Minibinder edits against Halomonas superoxide dismutase

The target is superoxide dismutase from Halomonas.

Target sequence: MAFLPPALPYEKHALEPQLSVDWISERYDGRHRHCLERLNTLVADSPLADASLEDLLQRTSGETFSLAAEAWSLTFYWHCLAPRGGKPAGAMARAIEAGFGSFAQFERAMKAAARDNRTSAWSWLVQDVNGELTVIDSPCPLASDHFPLLAIEASGPGAHSRQTPDHRAYLKAVWKVINWDFVARQHADAGG

Starting binder sequence: MRLKVTVMRQGEDYAVTVITEDGESRTERYPATEESYRAIRAAIDEARERGAYVRAMLLGPRR

Backbone model:
């Protein structure tokens, strides 16, 4: 089965003014579609032709793994964003406060992780096997004991370095459009 | 038993992938309907009631 682009949970313009329609289109119609099209080519006429992204993450390396990780992570990322952001509430807010001290301290930690990330395209809020929240850098956490709650793409548009004003503006903008309801649902499902 | 489950909408289907601790995975496809989604949720809950440790990621369009 050929990989198909997932539906966006919102209209492409819905995240403006924080994330422009051009930015969303470049990531979704450009990068995400390219990953899937390249994966379809790489797995065609092979034992992996019917593999899921998750299968590819478990059984491959190199370009196939990297593209599968990016495609999976982009799918998750789209659900991490919403036209109107907000703040975590209830159990999610309490867990963040317990793990990081305060929401403001968590925000600083997450933005610092994305800014300083040298190892992958993604920084993640995850929950470990002990229920503890932490921030990690990973191309995709599916192969680890960590359960993903929130993904932030570490590299913003157009930045050569993650220490630039453009990158800081990107992190500020994306922070305003986080889908805290989705994050809370991931947290609740993690607990059983 | 520890399972990771992903549910993604691909076209007109939900693709449901179950990944075991040893890295084996299986994917099943269902029509992307409310009935299928409820059945998938119920199956996850039933596995938990039987003692499975299930981590689920539900990545389809929804409210």
């Amino acid at each position: 089965m050929a990989f198909l682009p997932p539906a966006l949970p919102y209209e492409k313009h819905a995240l403006e003014p924080q994330l422009s329609v051009d930015w969303i289109s470049e990531r979704y119609d450009g990068r995400h579609r390219h990953c899937l099209e390249r994966l379809n080519t790489l797995v065609a006429d092979s034992p992996l032709a019917d593999a899921s992204l998750e299968d590819l993450l478990q059984r491959t390396s190199g370009e196939t793994f990297s593209l599968a990780a990016e495609a999976w992570s982009l799918t998750f990322y789209w659900h991490c964003l919403a036209p109107r952001g907000g703040k975590p509430a209830g159990a999610m807010a309490r867990a963040i406060e317990a793990g990081f001290g305060s929401f403001a301290q968590f925000e600083r930690a997450m933005k610092a992780a994305a800014r300083d990330n040298r190892t992958s395209a993604w920084s993640w809020l995850v929950q470990d096997v002990n229920g503890e929240l932490t921030v990690i850098d990973s191309p995709c956490p599916l192969a680890s004991d960590h359960f993903p709650l929130l993904a932030i793409e570490a590299s913003g548009p157009g930045a050569h370095s993650r220490q630039t004003p453009d990158h800081r503006a990107y992190l500020k903008a994306v922070w305003k459009v986080i889908n805290w309801d989705f994050v809370a649902r991931q947290h609740a499902d993690a607990g059983g | 038993m520890r399972l990771k489950v992903t549910v993604m909408r691909q076209g007109e289907d939900y693709a449901v992938t179950v990944i075991t601790e040893d890295g084996e995975s299986r994917t099943e496809r269902y029509p992307a309907t409310e009935e299928s989604y409820r059945a998938i949720r119920a199956a996850i809950d039933e596995a938990r009631e039987r003692g499975a440790y299930v981590r689920a990621m539900l990545l389809g369009p929804r409210r």

All structures and binding outcomes here are computed predictions, with no experiments behind them.

1. R63->E reverses the charge of the binder's last residue, which has no steady target contact. Next to the baseline (the best design so far, here the starting binder), this candidate is predicted to bind about equally well. E63 also stays free, which probably explains the indifference. The edit is not kept.

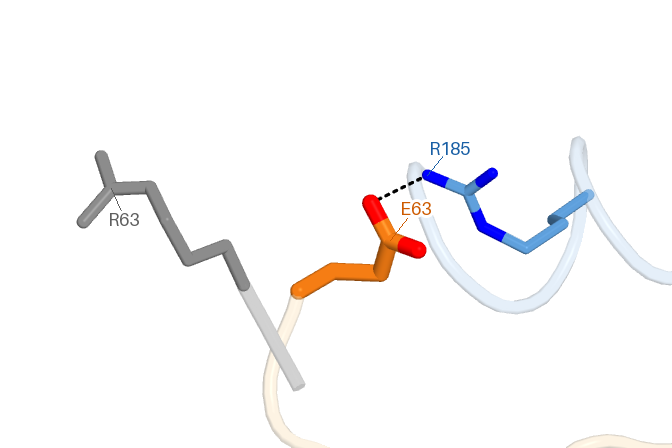
R63->E near target R185, with the old side chain gray, the new one orange and target residues blue. The close-ups each come from a single predicted structure, whose polar contacts are dashed; some don't hold up in repeat predictions, and the text doesn't count them.

2. Q10->F changes a first-strand residue that grazes target F3 and L4, while R55->V changes a fourth-strand residue resting on target F147 and A190. Together they produce much looser predicted binding, with no reliable pose. Valine may be too short to cover that patch, but either edit could be responsible. Both are dropped.

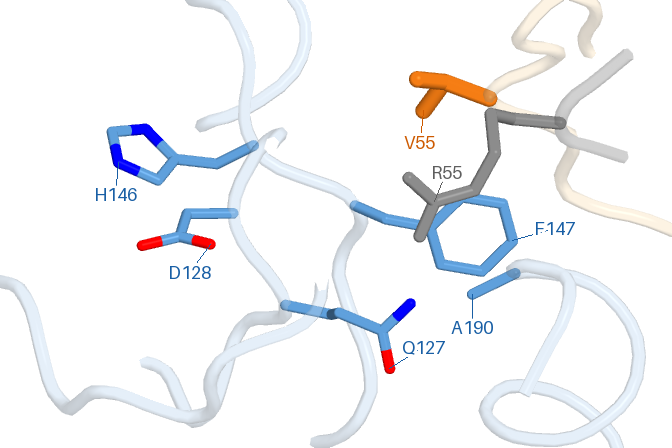
R55->V with target Q127, F147 and A190.

3. Q10->R comes with M57->F, where the fourth-strand methionine packs against target W72, L142, F147 and P148. Predicted binding is impaired, and the baseline stands. R10 hydrogen-bonds to the backbone of target M1 and A51 and packs on F3, but F57 retains only L142 and P148. Binder M8 also loses target W72, and binder L59 loses T75. The thinner hydrophobic packing may outweigh the new bonds.

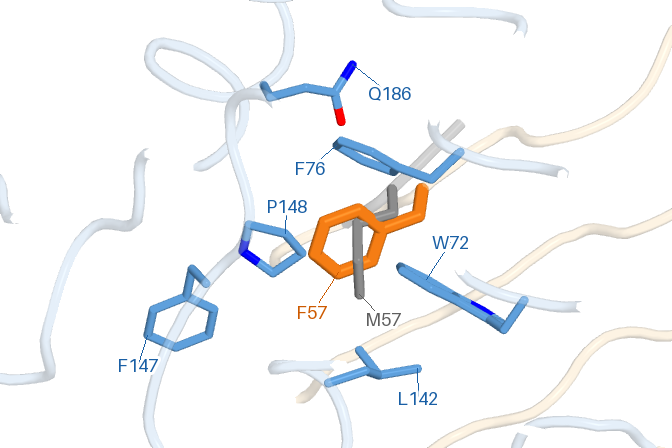
M57->F among target W72, L142, F147 and P148.

4. Consider R48->K with A56->K. On the binder's helix, R48 bonds to the backbone of target D189 and packs on G192; on the fourth strand, A56 only brushes target F147, Q186 and D189. Predicted affinity is raised sharply, and this becomes the baseline. K48 merely skims target G191, while K56 forms a salt bridge with D189. Binder S25 gains target Q58 and R59, and binder M57 gains F76, although M57 and M8 shed other packing. The charge pair may help, but neither edit is tested alone.

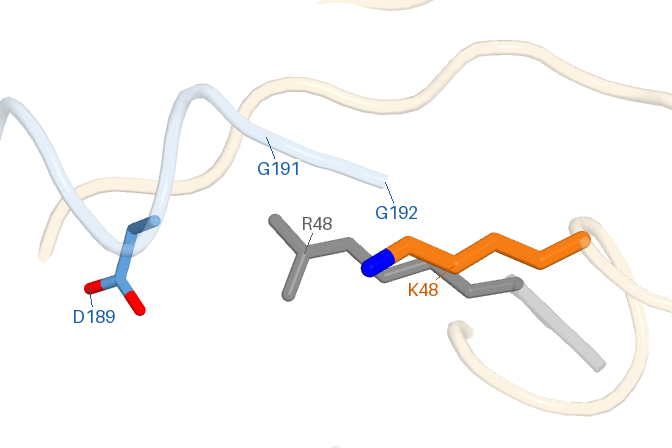
R48->K beside target D189, G191 and G192.

5. T27->N alters a third-strand residue hydrogen-bonded to target S52 and D55. R55->S shortens the arginine, which now bonds to target Q127 and the A190 backbone and packs on F147 and A190. What the pair produces is far weaker predicted binding, without a dependable pose. Serine probably lacks the reach, and asparagine may disturb threonine's close polar fit. Neither is kept.

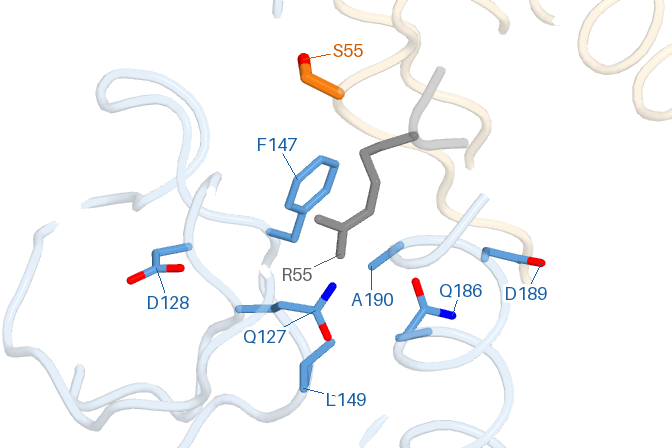
R55->S with target Q127, F147, D189 and A190.

6. R29, on the binder's third strand, hydrogen-bonds to the backbone of target D50. If the binder is edited by R29->Y, it is expected to bind far less strongly, and no convincing pose emerges. This spot may need a flexible, positive hydrogen-bond donor that a rigid ring cannot replace. R29 stays.

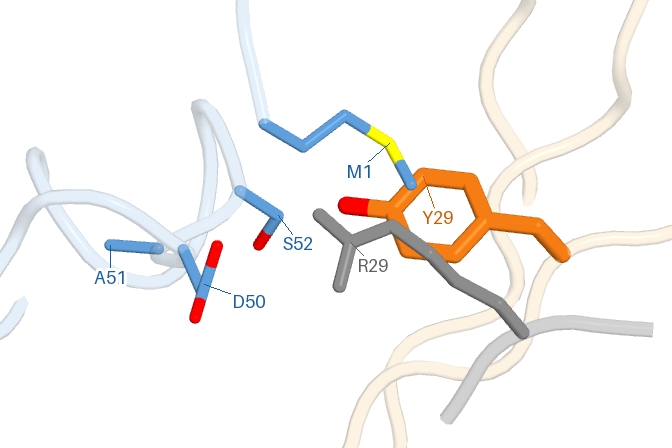
R29->Y near target M1, D50 and S52.

7. R55->K changes the arginine contacting target Q127, F147 and A190, and G60->L changes a loop glycine whose backbone bonds to target H79. Next to the baseline, the candidate is modelled to bind much worse, with its placement unresolved. Lysine offers fewer hydrogen bonds and leucine restricts the backbone, but neither can be singled out. Both are discarded.

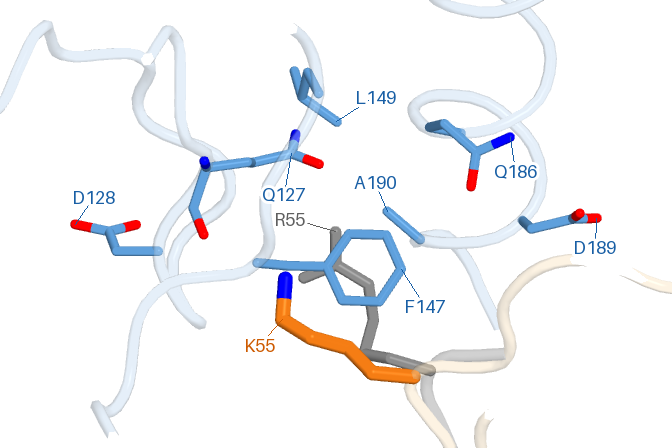
R55->K laid onto the baseline pose, with target Q127, F147 and A190.

8. Third-strand S25 hydrogen-bonds to target D55 and R59 and packs on Q58. S25->K produces far looser predicted binding and no trustworthy pose. A long, positive side chain probably crowds this site and repels target R59, despite the acidic D55 nearby. Serine is retained.

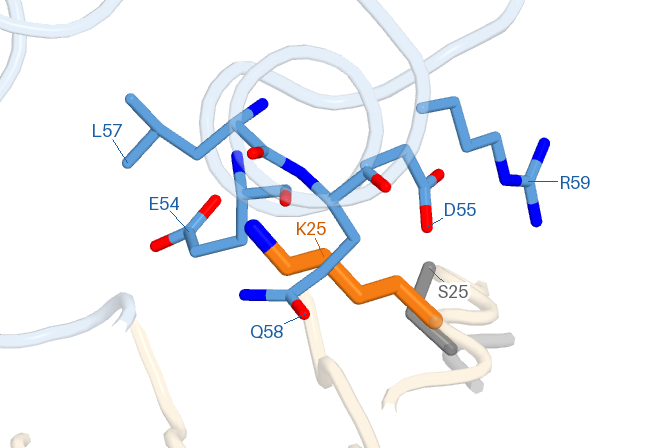
S25->K laid onto the baseline pose, with target D55, Q58 and R59.

9. K4->L replaces a first-strand lysine bonded to the backbone of target L142 and S144, and Q10->M replaces a light touch on target F3. Computed binding is severely impaired, and the binder finds no settled position. Leucine cannot donate to backbone carbonyls, a plausible cause, though the second edit may contribute. The baseline holds.

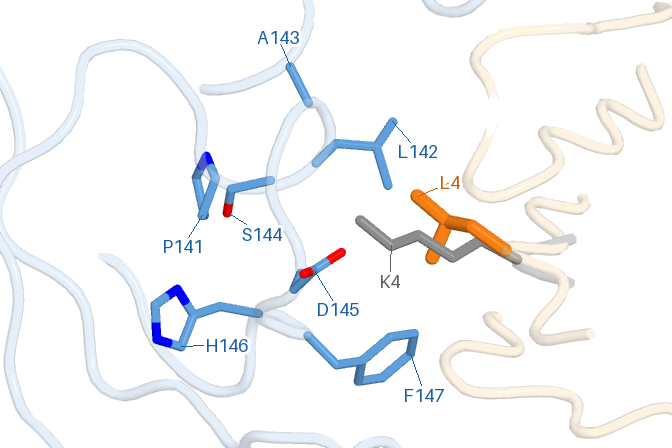
K4->L laid onto the baseline pose, with target L142, S144 and H146.

10. Consider K4->E, at that same backbone-binding lysine, with M57->A, where methionine packs on target W72, F76, F147 and P148. Predicted affinity is greatly lowered, with no credible pose. Glutamate is a poor partner for carbonyl oxygens, and alanine would leave the hydrophobic patch unfilled, so either could be the cause. Both are set aside.

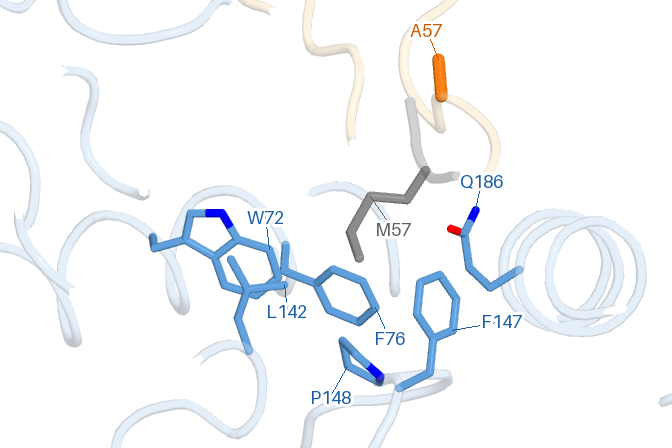
M57->A laid onto the baseline pose, with target W72, F76, F147 and P148.

11. L58->F enlarges a fourth-strand residue that only just reaches target F182. What it produces is tighter predicted binding, and it joins the baseline. F58 is equally marginal at the interface, and binder S25 loses its packing on target Q58, so the contacts do not explain the gain.

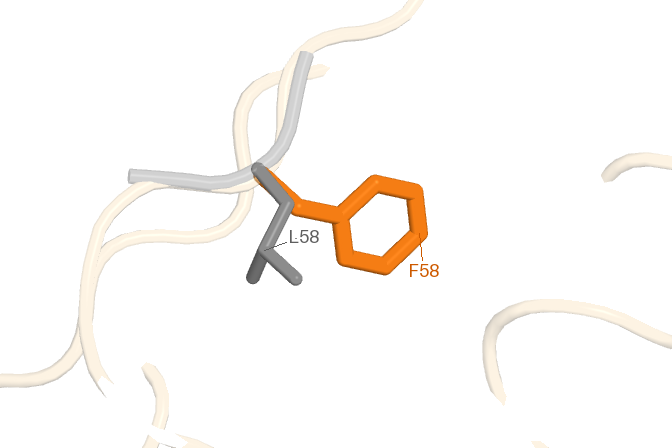
L58->F, with no target residue close enough to be drawn.

12. K56->A reverts the lysine that salt-bridges target D189, and M57->Y replaces the methionine against target W72, F76, F147 and P148. So edited, the binder is expected to bind more strongly, and it becomes the baseline. A56 hardly meets the target, so the salt bridge appears dispensable here. Y57 packs on target F76, P148 and Q186 and hydrogen-bonds to the P148 backbone. Binder K4 adds target H146 and F147, and binder I19 adds E54, while binder L59 loses F76. Tyrosine's hydroxyl may supply an anchor that phenylalanine lacks, although both were tried with other edits.

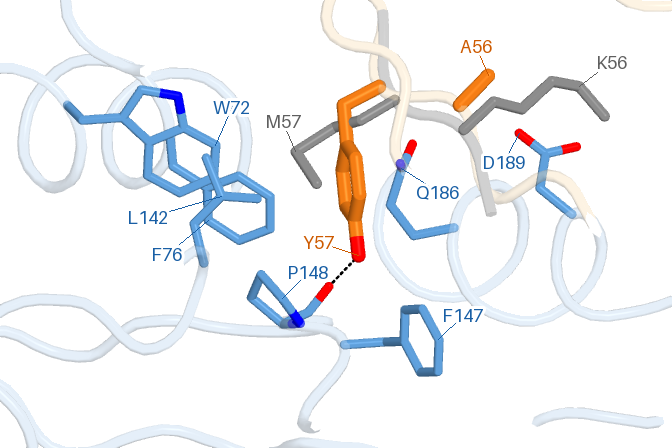
M57->Y and K56->A with target F76, P148, Q186 and D189.

13. Y53->Q replaces a fourth-strand ring that packs on target F147 and A190 and bonds to the A190 backbone. G60->L again changes the glycine bonded to target H79. Next to the baseline, the candidate is predicted to bind about as well and is not adopted. Q53 has no lasting contact and L60 only grazes target H79. Binder M8 trades target L53 for W72, and binder L59 regains F76, perhaps compensating.

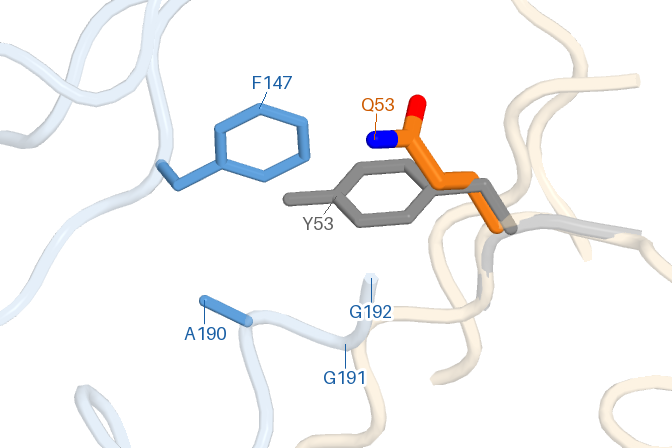
Y53->Q beside target F147 and A190.

14. I19->R changes a second-strand residue packed against target E54, Q58 and L142, and Y53->Q again takes the ring off target F147 and A190. The pair produces much looser predicted binding and is dropped. R19 bonds to target Q58 and the A143 backbone but leaves E54 and L142, and Q53 is again unengaged. Binder R2, T6 and S25 also lose contacts, though L59 gains some. Since Y53->Q was tolerated in candidate 13, the loss of isoleucine's compact packing is the likelier cause.

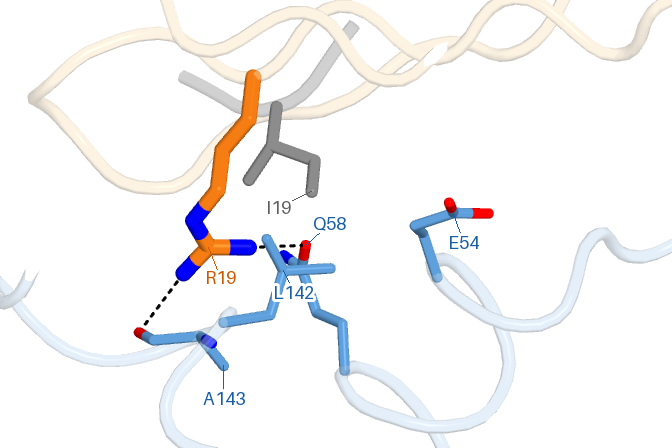
I19->R among target E54, Q58, L142 and A143.

15. R55->Y replaces the arginine, currently bonded to target Q127 and packed on F147, D189 and A190. Predicted binding is roughly preserved, and the baseline stays. Y55 still covers target F147 and A190, although the Q127 bond goes and binder T6, I19 and Y53 lose some packing. Covering this patch seems to matter more than that bond.

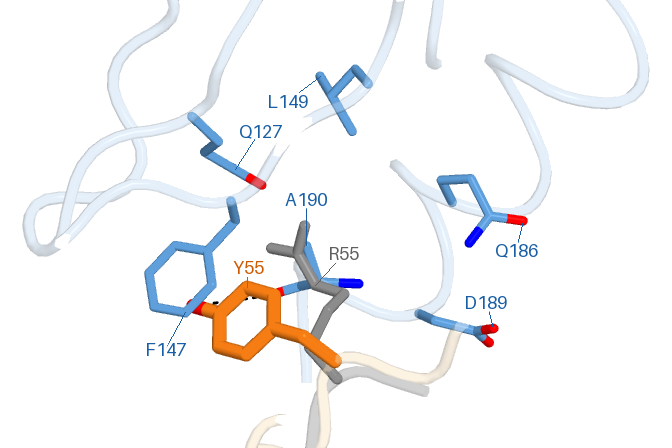
R55->Y with target Q127, F147 and A190.

16. Consider R55->K alone, at the same site by target Q127 and F147. Predicted affinity is neither appreciably raised nor lowered, so arginine stays. K55 packs on target F147, Q186, D189 and A190 and bonds to the Q186 backbone, apparently a fair substitute. Both edits of candidate 7 have now been tolerated separately, suggesting that its loss arose from their combination or the earlier baseline.

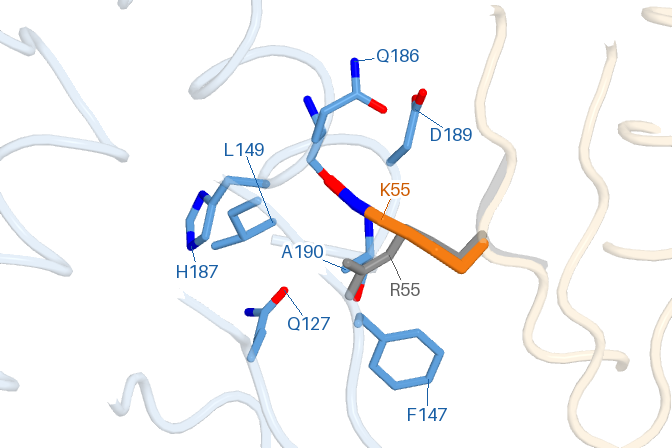
R55->K with target Q127, F147, Q186, D189 and A190.

17. L59->R puts a charge where the fourth-strand leucine nestles among target W72, T75, H79 and F182. What it produces is far weaker predicted binding, with no reliable pose. Burying arginine in this largely aromatic pocket is probably costly. Leucine stays.

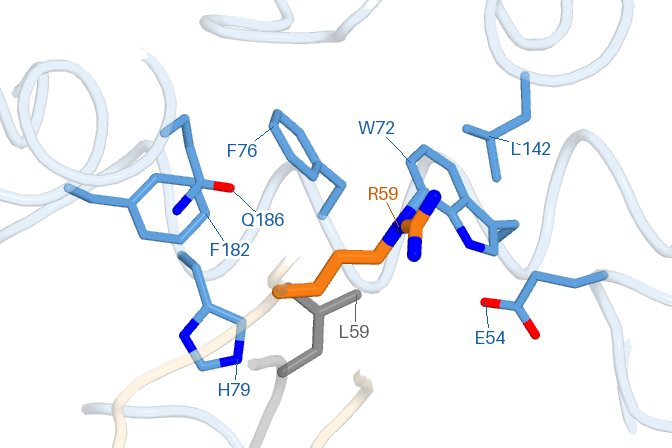
L59->R among target W72, F76, H79 and F182.

The best design is candidate 12, carrying R48->K, M57->Y and L58->F, with position 56 back at alanine. It is predicted to bind far better than the starting binder, through a confidently modelled interface.

Final binder sequence: MRLKVTVMRQGEDYAVTVITEDGESRTERYPATEESYRAIRAAIDEAKERGAYVRAYFLGPRR

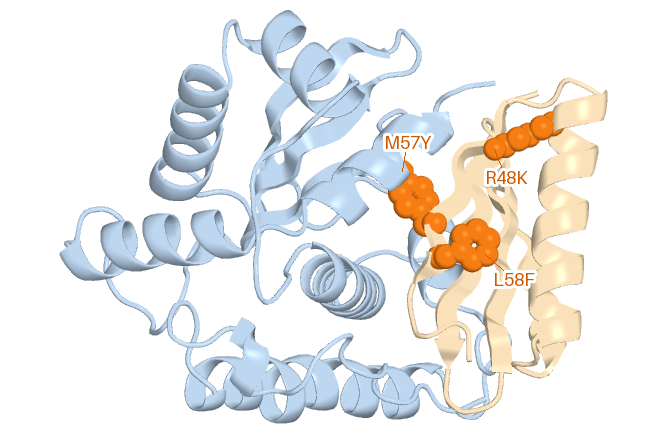
The final complex, with the target pale blue, the binder pale orange and side chains that differ from the start as orange spheres.

The predictions favor a binder whose fourth strand covers the target's hydrophobic surface. That means leucine at binder position 59 against target W72, H79 and F182, and a large residue at 57, with tyrosine appearing best for both packing and bonding to target P148. Binder position 55 suits a long or aromatic side chain over target F147 and A190. Phenylalanine is favored at 58, for reasons that remain unclear.

Across the binder's other strands, they favor K4 donating to the target backbone at L142, S144 and H146, and a compact hydrophobic I19 against target L142. Small hydroxyl residues at binder 25 and 27 suit target S52, D55 and R59, and binder R29 reaches the backbone of target D50. Binder 53, 60 and 63 look more permissive.

The clearest changes to avoid are lysine at binder 25, tyrosine at 29 and arginine at 59. On the less direct evidence of paired edits, the predictions also disfavor replacing K4, putting a charge at 19, and shortening 55 or 57.